Biochemist: We have a nanobody designed against thioredoxin from Chlamydiota.

The target sequence is: MSEFIKEILEDDFDKETRQGTMLIDFFADWCGPCRQLTPILEEVAKEVKEVNFIKINIDAAQTVAARLEITSIPTLVLLKDGKEVDRVVGLIEADDLKTFLAKA

The starting design is: QVQLVESGGGLVQAGGSLRLSCAASRSTVRIYRMGWYRQAPGKQRELVADITSGGSTNYADSVKGRFTIARDNAKNTAYLQMNSLKPEDTAVYYCNALAEDRPVFELWGQGTQVTVSS

In silico complex, binder last:
């Protein structure tokens, strides 16, 4: 259970991601590396309060996943005011994640 | 980037057979595990079968004894032989792969419809 990462549904994606600095974790329940990433995201979220950490399950959000061309997971997408700044595919360590977030 | 090229699938009568194929494109990324998940309408995606580069296999209970997974490491290709098909096997079948060594990630293909008529 995560106090720091908000899970959103496909119908809420556009509304939730329209403004601010968002880090979006695209995941699935069957994905081992996705589970390994979760504690890393939680650790960084405690330190980087200006970024909104959200996650979306690609099995329940196939239209959004297709629109953003998500074909591998975990994928972290960094948005600023609804526009994609950059993305990372795969497991990432906390220090590298902080460096990635600084791009926004 | 690694891409998965899927083939096989289609419509078959109950009791029949199909063979799915999934080839990973050549790349510097090593593919540790390949296999299939499936998703029927209104259901969660579930594991069907997978196989490691070392040859270890894993099967869902619902397909054990009917499905056989094999892999050609030289071609980075996995094959799923599906025998004694039942209407409940009807689903979209997604080839999945686990890439090892930095980065570690999973990827999937576009999916192949398998329809088993009674």
């Amino acid at each position: 259970m995560s106090e720091f990462i908000k899970e959103i549904l496909e119908d809420d994606f556009d509304k939730e991601t329209r403004q601010g600095t968002m880090l979006i974790d695209f995941f699935a329940d069957w994905c081992g590396p996705c589970r390994q990433l979760t504690p890393i995201l939680e650790e960084v979220a405690k330190e980087v309060k200006e970024v909104n950490f959200i996650k979306i399950n690609i099995d329940a959000a196939q239209t959004v996943a297709a629109r953003l061309e998500i074909t591998s997971i975990p994928t972290l997408v960094l948005l600023k005011d609804g526009k994609e700044v950059d993305r990372v595919v795969g497991l990432i360590e906390a220090d590298d994640l902080k460096t990635f977030l600084a791009k926004a | 980037q690694v891409q998965l090229v899927e083939s096989g699938g289609g419509l078959v009568q109950a009791g029949g057979s199909l063979r799915l194929s999934c080839a990973a494109s050549r790349s510097t990324v090593r593919i540790y595990r390949m296999g299939w998940y499936r998703q029927a309408p209104g259901k969660q995606r579930e594991l069907v079968a997978d196989i490691t580069s070392g040859g270890s296999t894993n099967y869902a209970d619902s397909v054990k004894g009917r499905f056989t997974i094999a892999r050609d490491n030289a071609k980075n290709t996995a094959y799923l032989q599906m025998n004694s098909l039942k209407p409940e096997d009807t689903a979209v079948y997604y080839c999945n792969a686990l890439a090892e060594d930095r980065p570690v990630f999973e990827l999937w293909g576009q999916g192949t419809q398998v329809t088993v008529s009674s």

How does it sit?

Structural biologist: Its CDR3 loop lies along the target, with backbone hydrogen bonds from binder V104 and E106 to target L91 and I73. Framework W108 adds another to target T71 and nestles among target residues including W30, I58 and I73. Binder Y37 and R45 also lean on W30, and R45 forms a salt bridge with target D59. Numbering is sequential along each chain, rather than by an antibody scheme.

All these structures and outcomes are computed predictions, and real binding may differ. Each mutant is compared with the reference, meaning the best design so far.

Biochemist: What does E106Y do in the binder's CDR3?

Structural biologist: Computed binding goes down, so the reference stays. The glutamate rests against target W30, C31 and P33 and hydrogen bonds to the backbone of G32. With tyrosine, the nanobody has no reliable predicted placement. A bulky ring may be a poor substitute for a carboxylate that can accept a bond from a backbone amide.

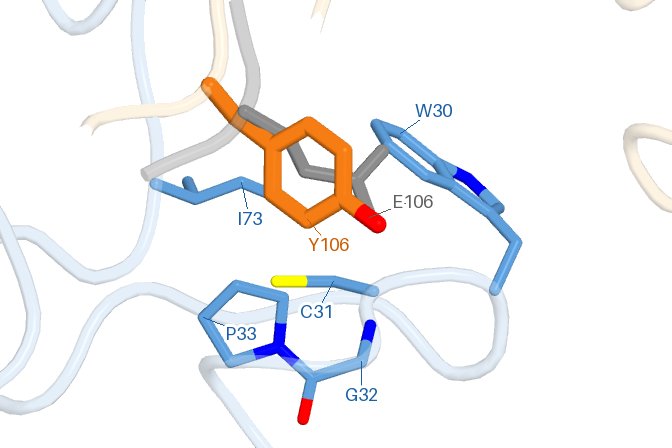
Binder E106Y is overlaid on the earlier pose near target W30, G32 and P33, with the old side chain gray, the new one orange and target residues blue. Throughout, dashed lines are the polar contacts of just the one model drawn; the discussion ignores those that don't recur across predictions.

Biochemist: What about L98Q with F105L?

Structural biologist: That mutant is expected to be a weaker binder and is set aside. Binder L98 touches target P33, while F105 lies against target S72 and V89. After the changes, the pose is uncertain. Making one side chain polar and shrinking the other could both cost nonpolar contact, but their effects cannot be separated here.

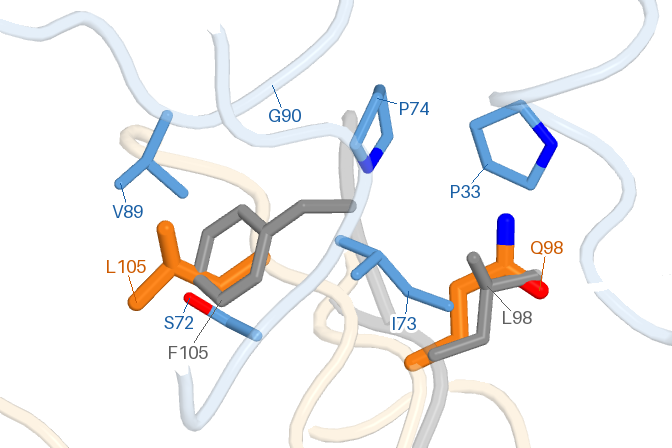
Binder L98Q and F105L are overlaid on the earlier pose near target P33, S72 and V89.

Biochemist: And P103R?

Structural biologist: Computed binding goes up sharply, making this the reference. Proline only grazes target V89 and G90. Arginine stretches along target V88, G90, L91 and I92 and forms a salt bridge with D96. It probably gains by covering that largely nonpolar stretch while bringing a positive charge to the aspartate.

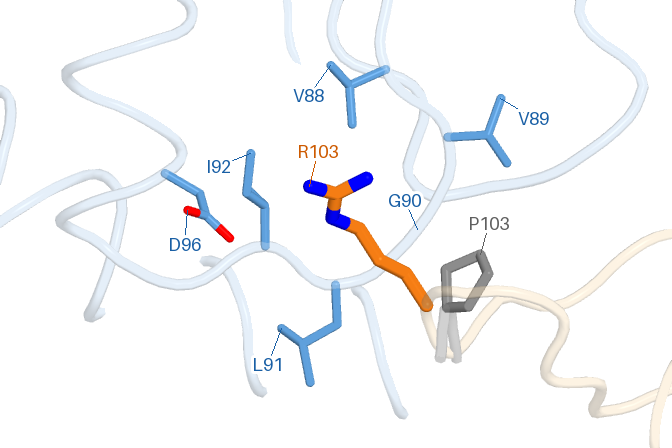
Binder P103R is shown with target V88 through I92 and D96.

Biochemist: How does F105L fare by itself on that reference?

Structural biologist: It is expected to be a much weaker binder, so phenylalanine stays. The ring's packing against target S72 and V89 gives way to an uncertain pose for the whole nanobody. Leucine is also hydrophobic, which suggests that the ring's size or flat shape matters.

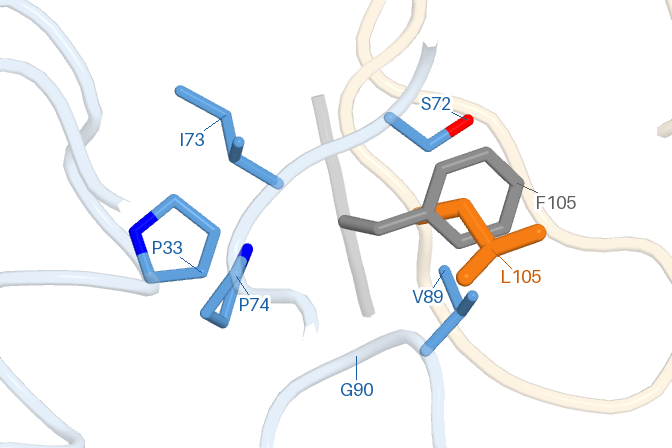
Binder F105L is overlaid on the earlier pose near target S72, P74 and V89.

Biochemist: What happens with E106I?

Structural biologist: Computed binding falls steeply, and the change is dropped. No dependable pose emerges. Isoleucine might offer nonpolar surface to target W30 and P33, but its branched side chain cannot hydrogen bond to the G32 backbone, a plausible reason for the loss.

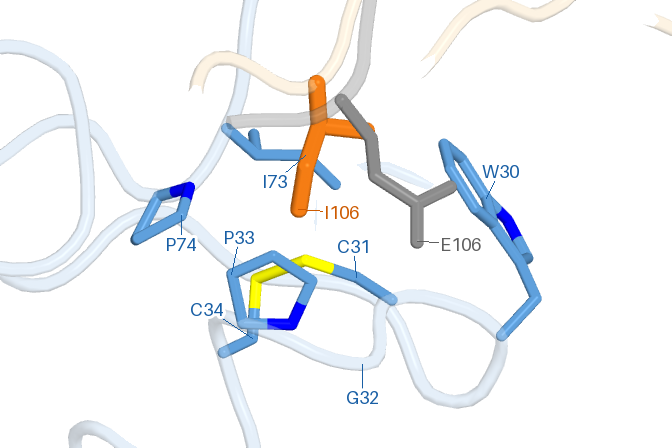
Binder E106I is overlaid on the earlier pose near target W30 through C34 and I73.

Biochemist: And V104W together with L107F?

Structural biologist: A far weaker binder is predicted, and neither change is kept. In the reference, binder V104 meets target P33 and binder L107 meets target S72. The mutant cannot be placed with confidence. Either aromatic ring might crowd the neighbouring backbone pairing, though I cannot say which.

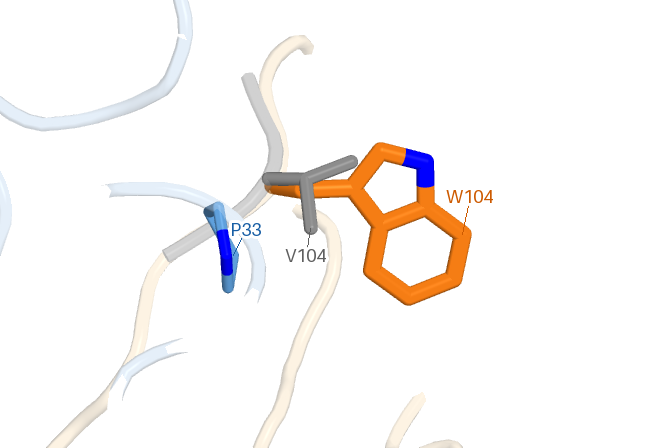
Binder V104W is overlaid on the earlier pose beside target P33.

Biochemist: What comes of R103Y with V104L?

Structural biologist: Computed binding goes up, and both changes enter the reference. Tyrosine covers target V88, G90, L91 and I92 as arginine does, with a hydrogen bond to target D96 replacing the salt bridge. Leucine keeps valine's contact with target P33 and its backbone bond to L91. The ring or the longer aliphatic side chain may fit more snugly, but the similar contacts do not settle it.

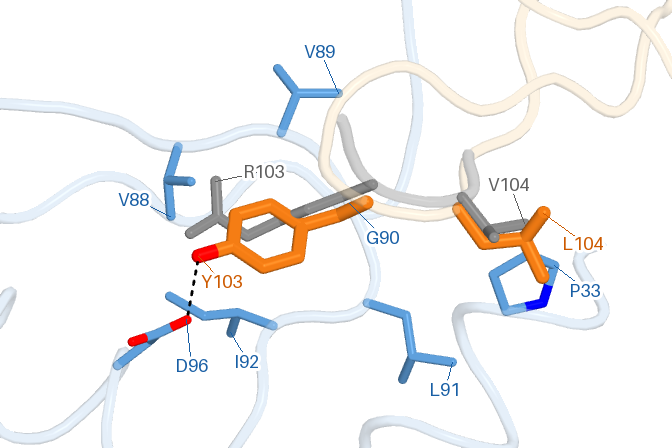
Binder R103Y and V104L are shown with target P33, V88 through I92 and D96.

Biochemist: What about M34L, in CDR1?

Structural biologist: Computed binding is essentially unchanged, and the reference keeps methionine. Neither side chain makes a lasting contact with the target, so this conservative swap seems to matter little to the interface.

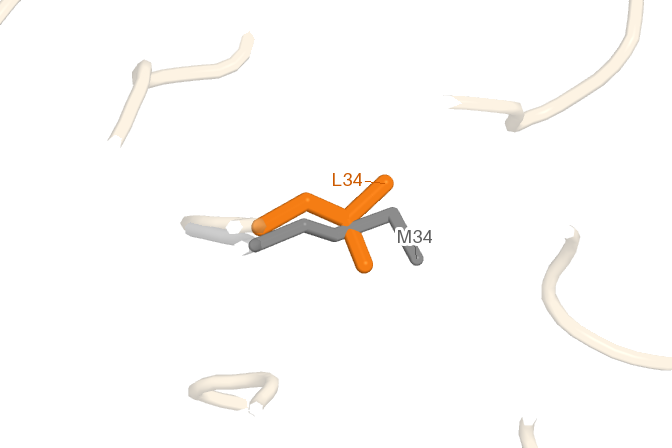
Binder M34L is shown with no target residue close enough to draw.

Biochemist: And Y103S?

Structural biologist: This mutant is expected to bind more weakly, so tyrosine stays. Serine touches target G90 and hydrogen bonds to the V89 backbone, but gives up target V88, L91, I92 and D96. A salt bridge that the reference makes between binder R102 and target D96 also disappears. Serine appears too short to span this patch.

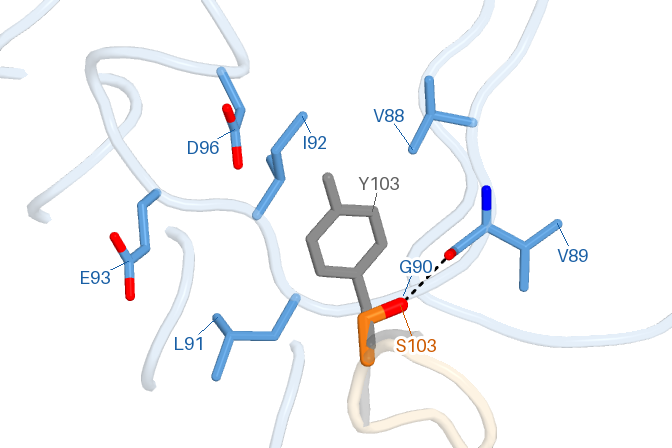
Binder Y103S is shown with target V88 through E93 and D96.

Biochemist: How does L104R compare?

Structural biologist: Predicted binding holds about level, and leucine remains. Arginine preserves both the contact with target P33 and the backbone bond to target L91. Its aliphatic stem can probably stand in for leucine, and a backbone bond needs no particular side-chain group.

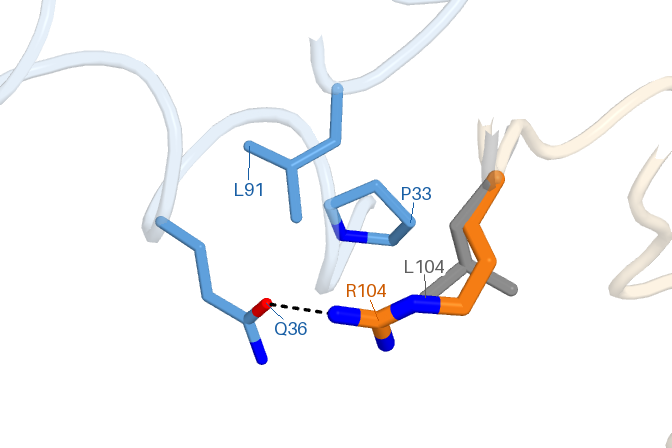
Binder L104R is shown with target P33, Q36 and L91.

Biochemist: What do R102F and E106V do together?

Structural biologist: Computed binding drops a long way, and both are discarded. There is no trustworthy pose. Phenylalanine cannot reproduce R102's salt bridge to target D96, and valine lacks the carboxylate that E106 brings to target G32. The latter fits the other losses at 106, although either change could contribute.

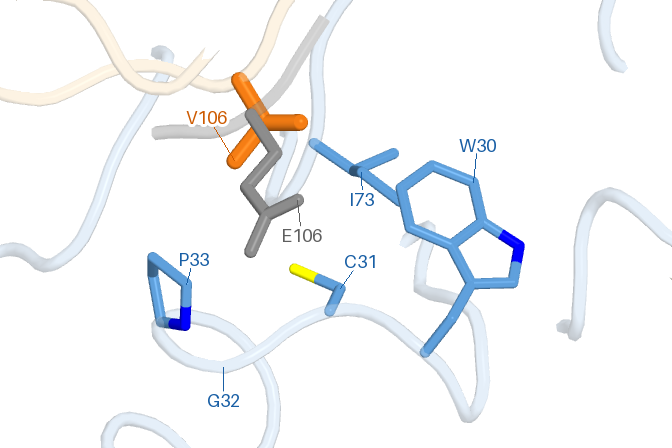
Binder E106V is overlaid on the earlier pose near target W30 through P33 and I73.

Biochemist: And T28I with Y103A?

Structural biologist: The pair is expected to give a much weaker binder, leaving the reference as it is. Binder position 28, in CDR1, has no persistent target contact before or after. Alanine at 103 retains only target G90 from tyrosine's patch, and binder R102 again loses its salt bridge to target D96. That points toward the missing ring, without ruling out an effect of T28I.

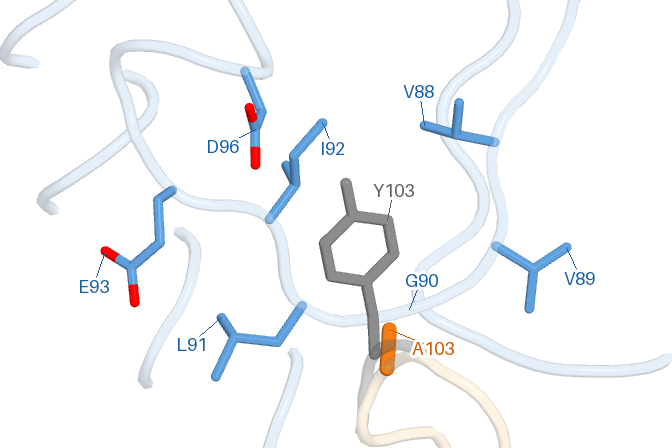
Binder Y103A is shown with target V88 through E93 and D96.

Biochemist: What does L107T do?

Structural biologist: Computed binding rises, and threonine joins the reference. Leucine simply rests against target S72. Threonine keeps that contact and adds hydrogen bonds to S72 and the backbone of target T71, so a small hydroxyl-bearing residue seems to suit this polar edge. Elsewhere, binder Q39 gains a hydrogen bond to target Q62. The backbone bond from binder W108 to T71, present at the start but missing from the preceding reference, also returns.

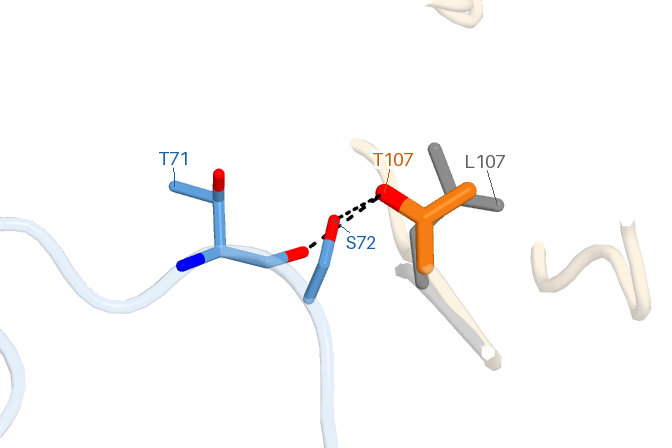
Binder L107T is shown with target T71 and S72.

Biochemist: What about N96L on the binder?

Structural biologist: It is expected to bind about equally well, so asparagine is retained. Leucine packs against target W30, which asparagine only brushes. However, binder Y37 loses its contact with W30, and the hydrogen bonds from binder Q39 to target Q62 and binder E106 to target G32 go too. The gain and losses may cancel.

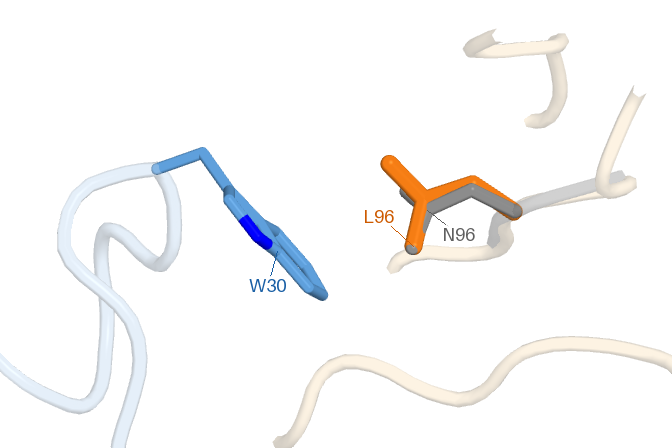
Binder N96L is shown with target W30.

Biochemist: And S56T with Y103R?

Structural biologist: Computed binding goes down, and neither is adopted. Binder position 56, in CDR2, makes no steady contact as either residue. Arginine at 103 covers the same patch as tyrosine, with a salt bridge to target D96 in place of the hydrogen bond. This suggests the ring's fit is worth more than the charge, though S56T prevents a clean comparison.

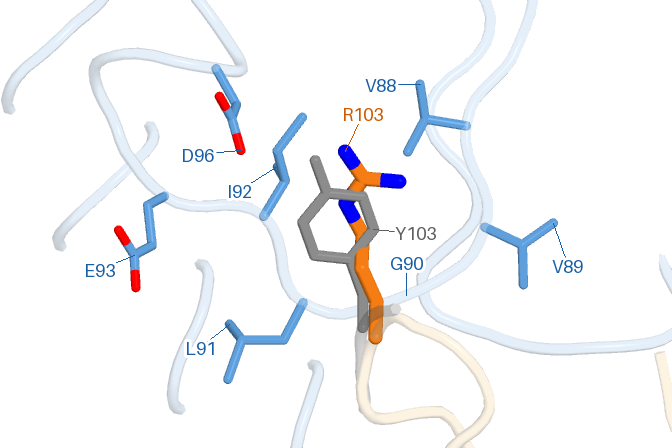
Binder Y103R is shown with target V88 through E93 and D96.

Biochemist: How about N96A with L104M?

Structural biologist: That mutant is predicted to be a far weaker binder, so the reference stands. Binder N96 lightly touches target W30, while L104 meets target P33 and pairs with the L91 backbone. The mutant has no convincing pose. Each position tolerates another substitution, and the contacts do not explain a loss this large.

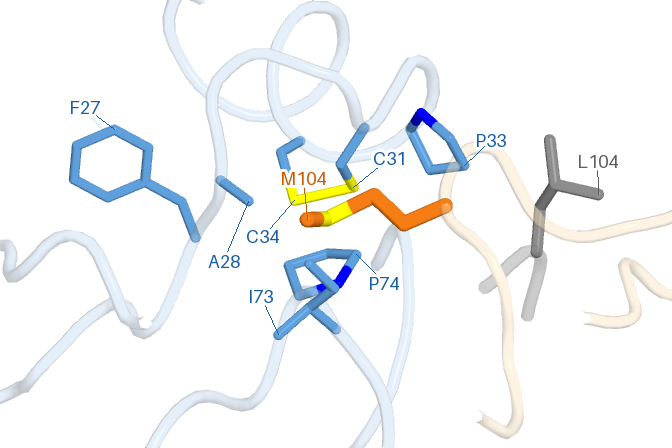
Binder L104M is overlaid on the earlier pose near target C31, P33, C34 and I73.

Biochemist: What happens with E106K?

Structural biologist: Computed binding goes down heavily, and glutamate stays. Its fit against target W30 through P33 is replaced by an uncertain placement. Target G32 begins a helix, where exposed backbone amides generally favor a negative hydrogen bond acceptor. Lysine is a positive donor, so it probably suits that spot poorly.

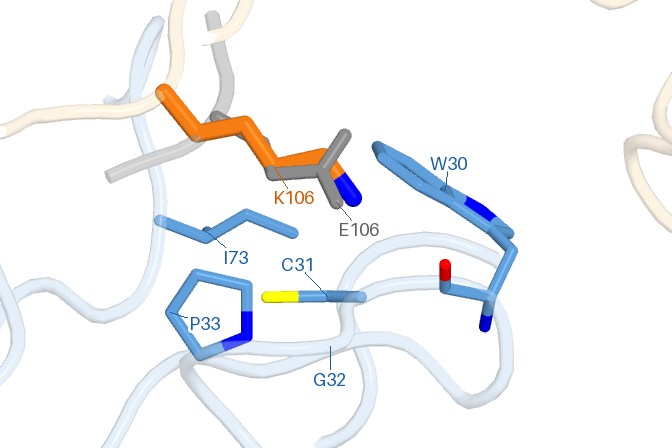
Binder E106K is overlaid on the earlier pose near target W30 through P33 and I73.

Biochemist: Which design comes out best overall?

Structural biologist: The one carrying P103Y, V104L and L107T relative to the start. It is expected to be a much stronger binder than the starting design, and its interface is predicted with confidence.

Its sequence is: QVQLVESGGGLVQAGGSLRLSCAASRSTVRIYRMGWYRQAPGKQRELVADITSGGSTNYADSVKGRFTIARDNAKNTAYLQMNSLKPEDTAVYYCNALAEDRYLFETWGQGTQVTVSS

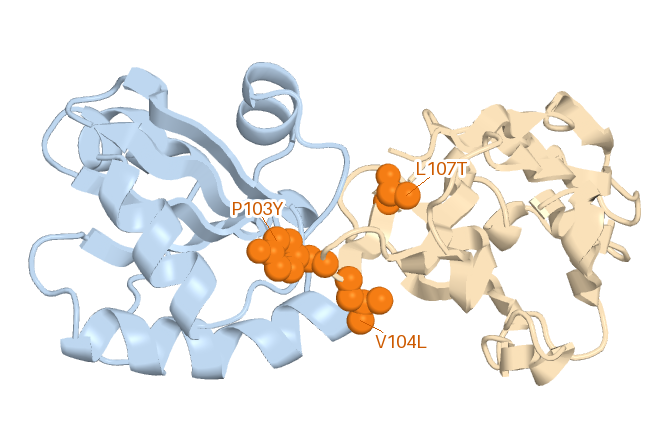
The whole final complex is shown with the target pale blue, the binder pale orange and side chains that differ from the start as orange spheres.

Biochemist: So what does this target want from a binder?

Structural biologist: The predictions favor backbone pairing from binder positions 104, 106 and 108 to target L91, I73 and T71, supported by well-matched side chains. Binder 103 does best with a large residue that covers the target's V88 to I92 stretch and offers a polar tip to D96, with tyrosine apparently ahead of arginine. Position 104 accepts leucine or arginine against target P33. Phenylalanine is favored at 105, glutamate at 106 beside target G32, and threonine at 107 for hydrogen bonds to target T71 and S72.

Binder Y37, R45 and W108 surround target W30, binder L98 meets target P33, and binder R102 pairs with target D96, though no mutant tests any of these alone. The predictions argue against shrinking 103, trading the ring at 105 for leucine, or putting aromatic, aliphatic or positive side chains at 106. They also disfavor bulky aromatics at 104 and 107 together, and N96A combined with L104M.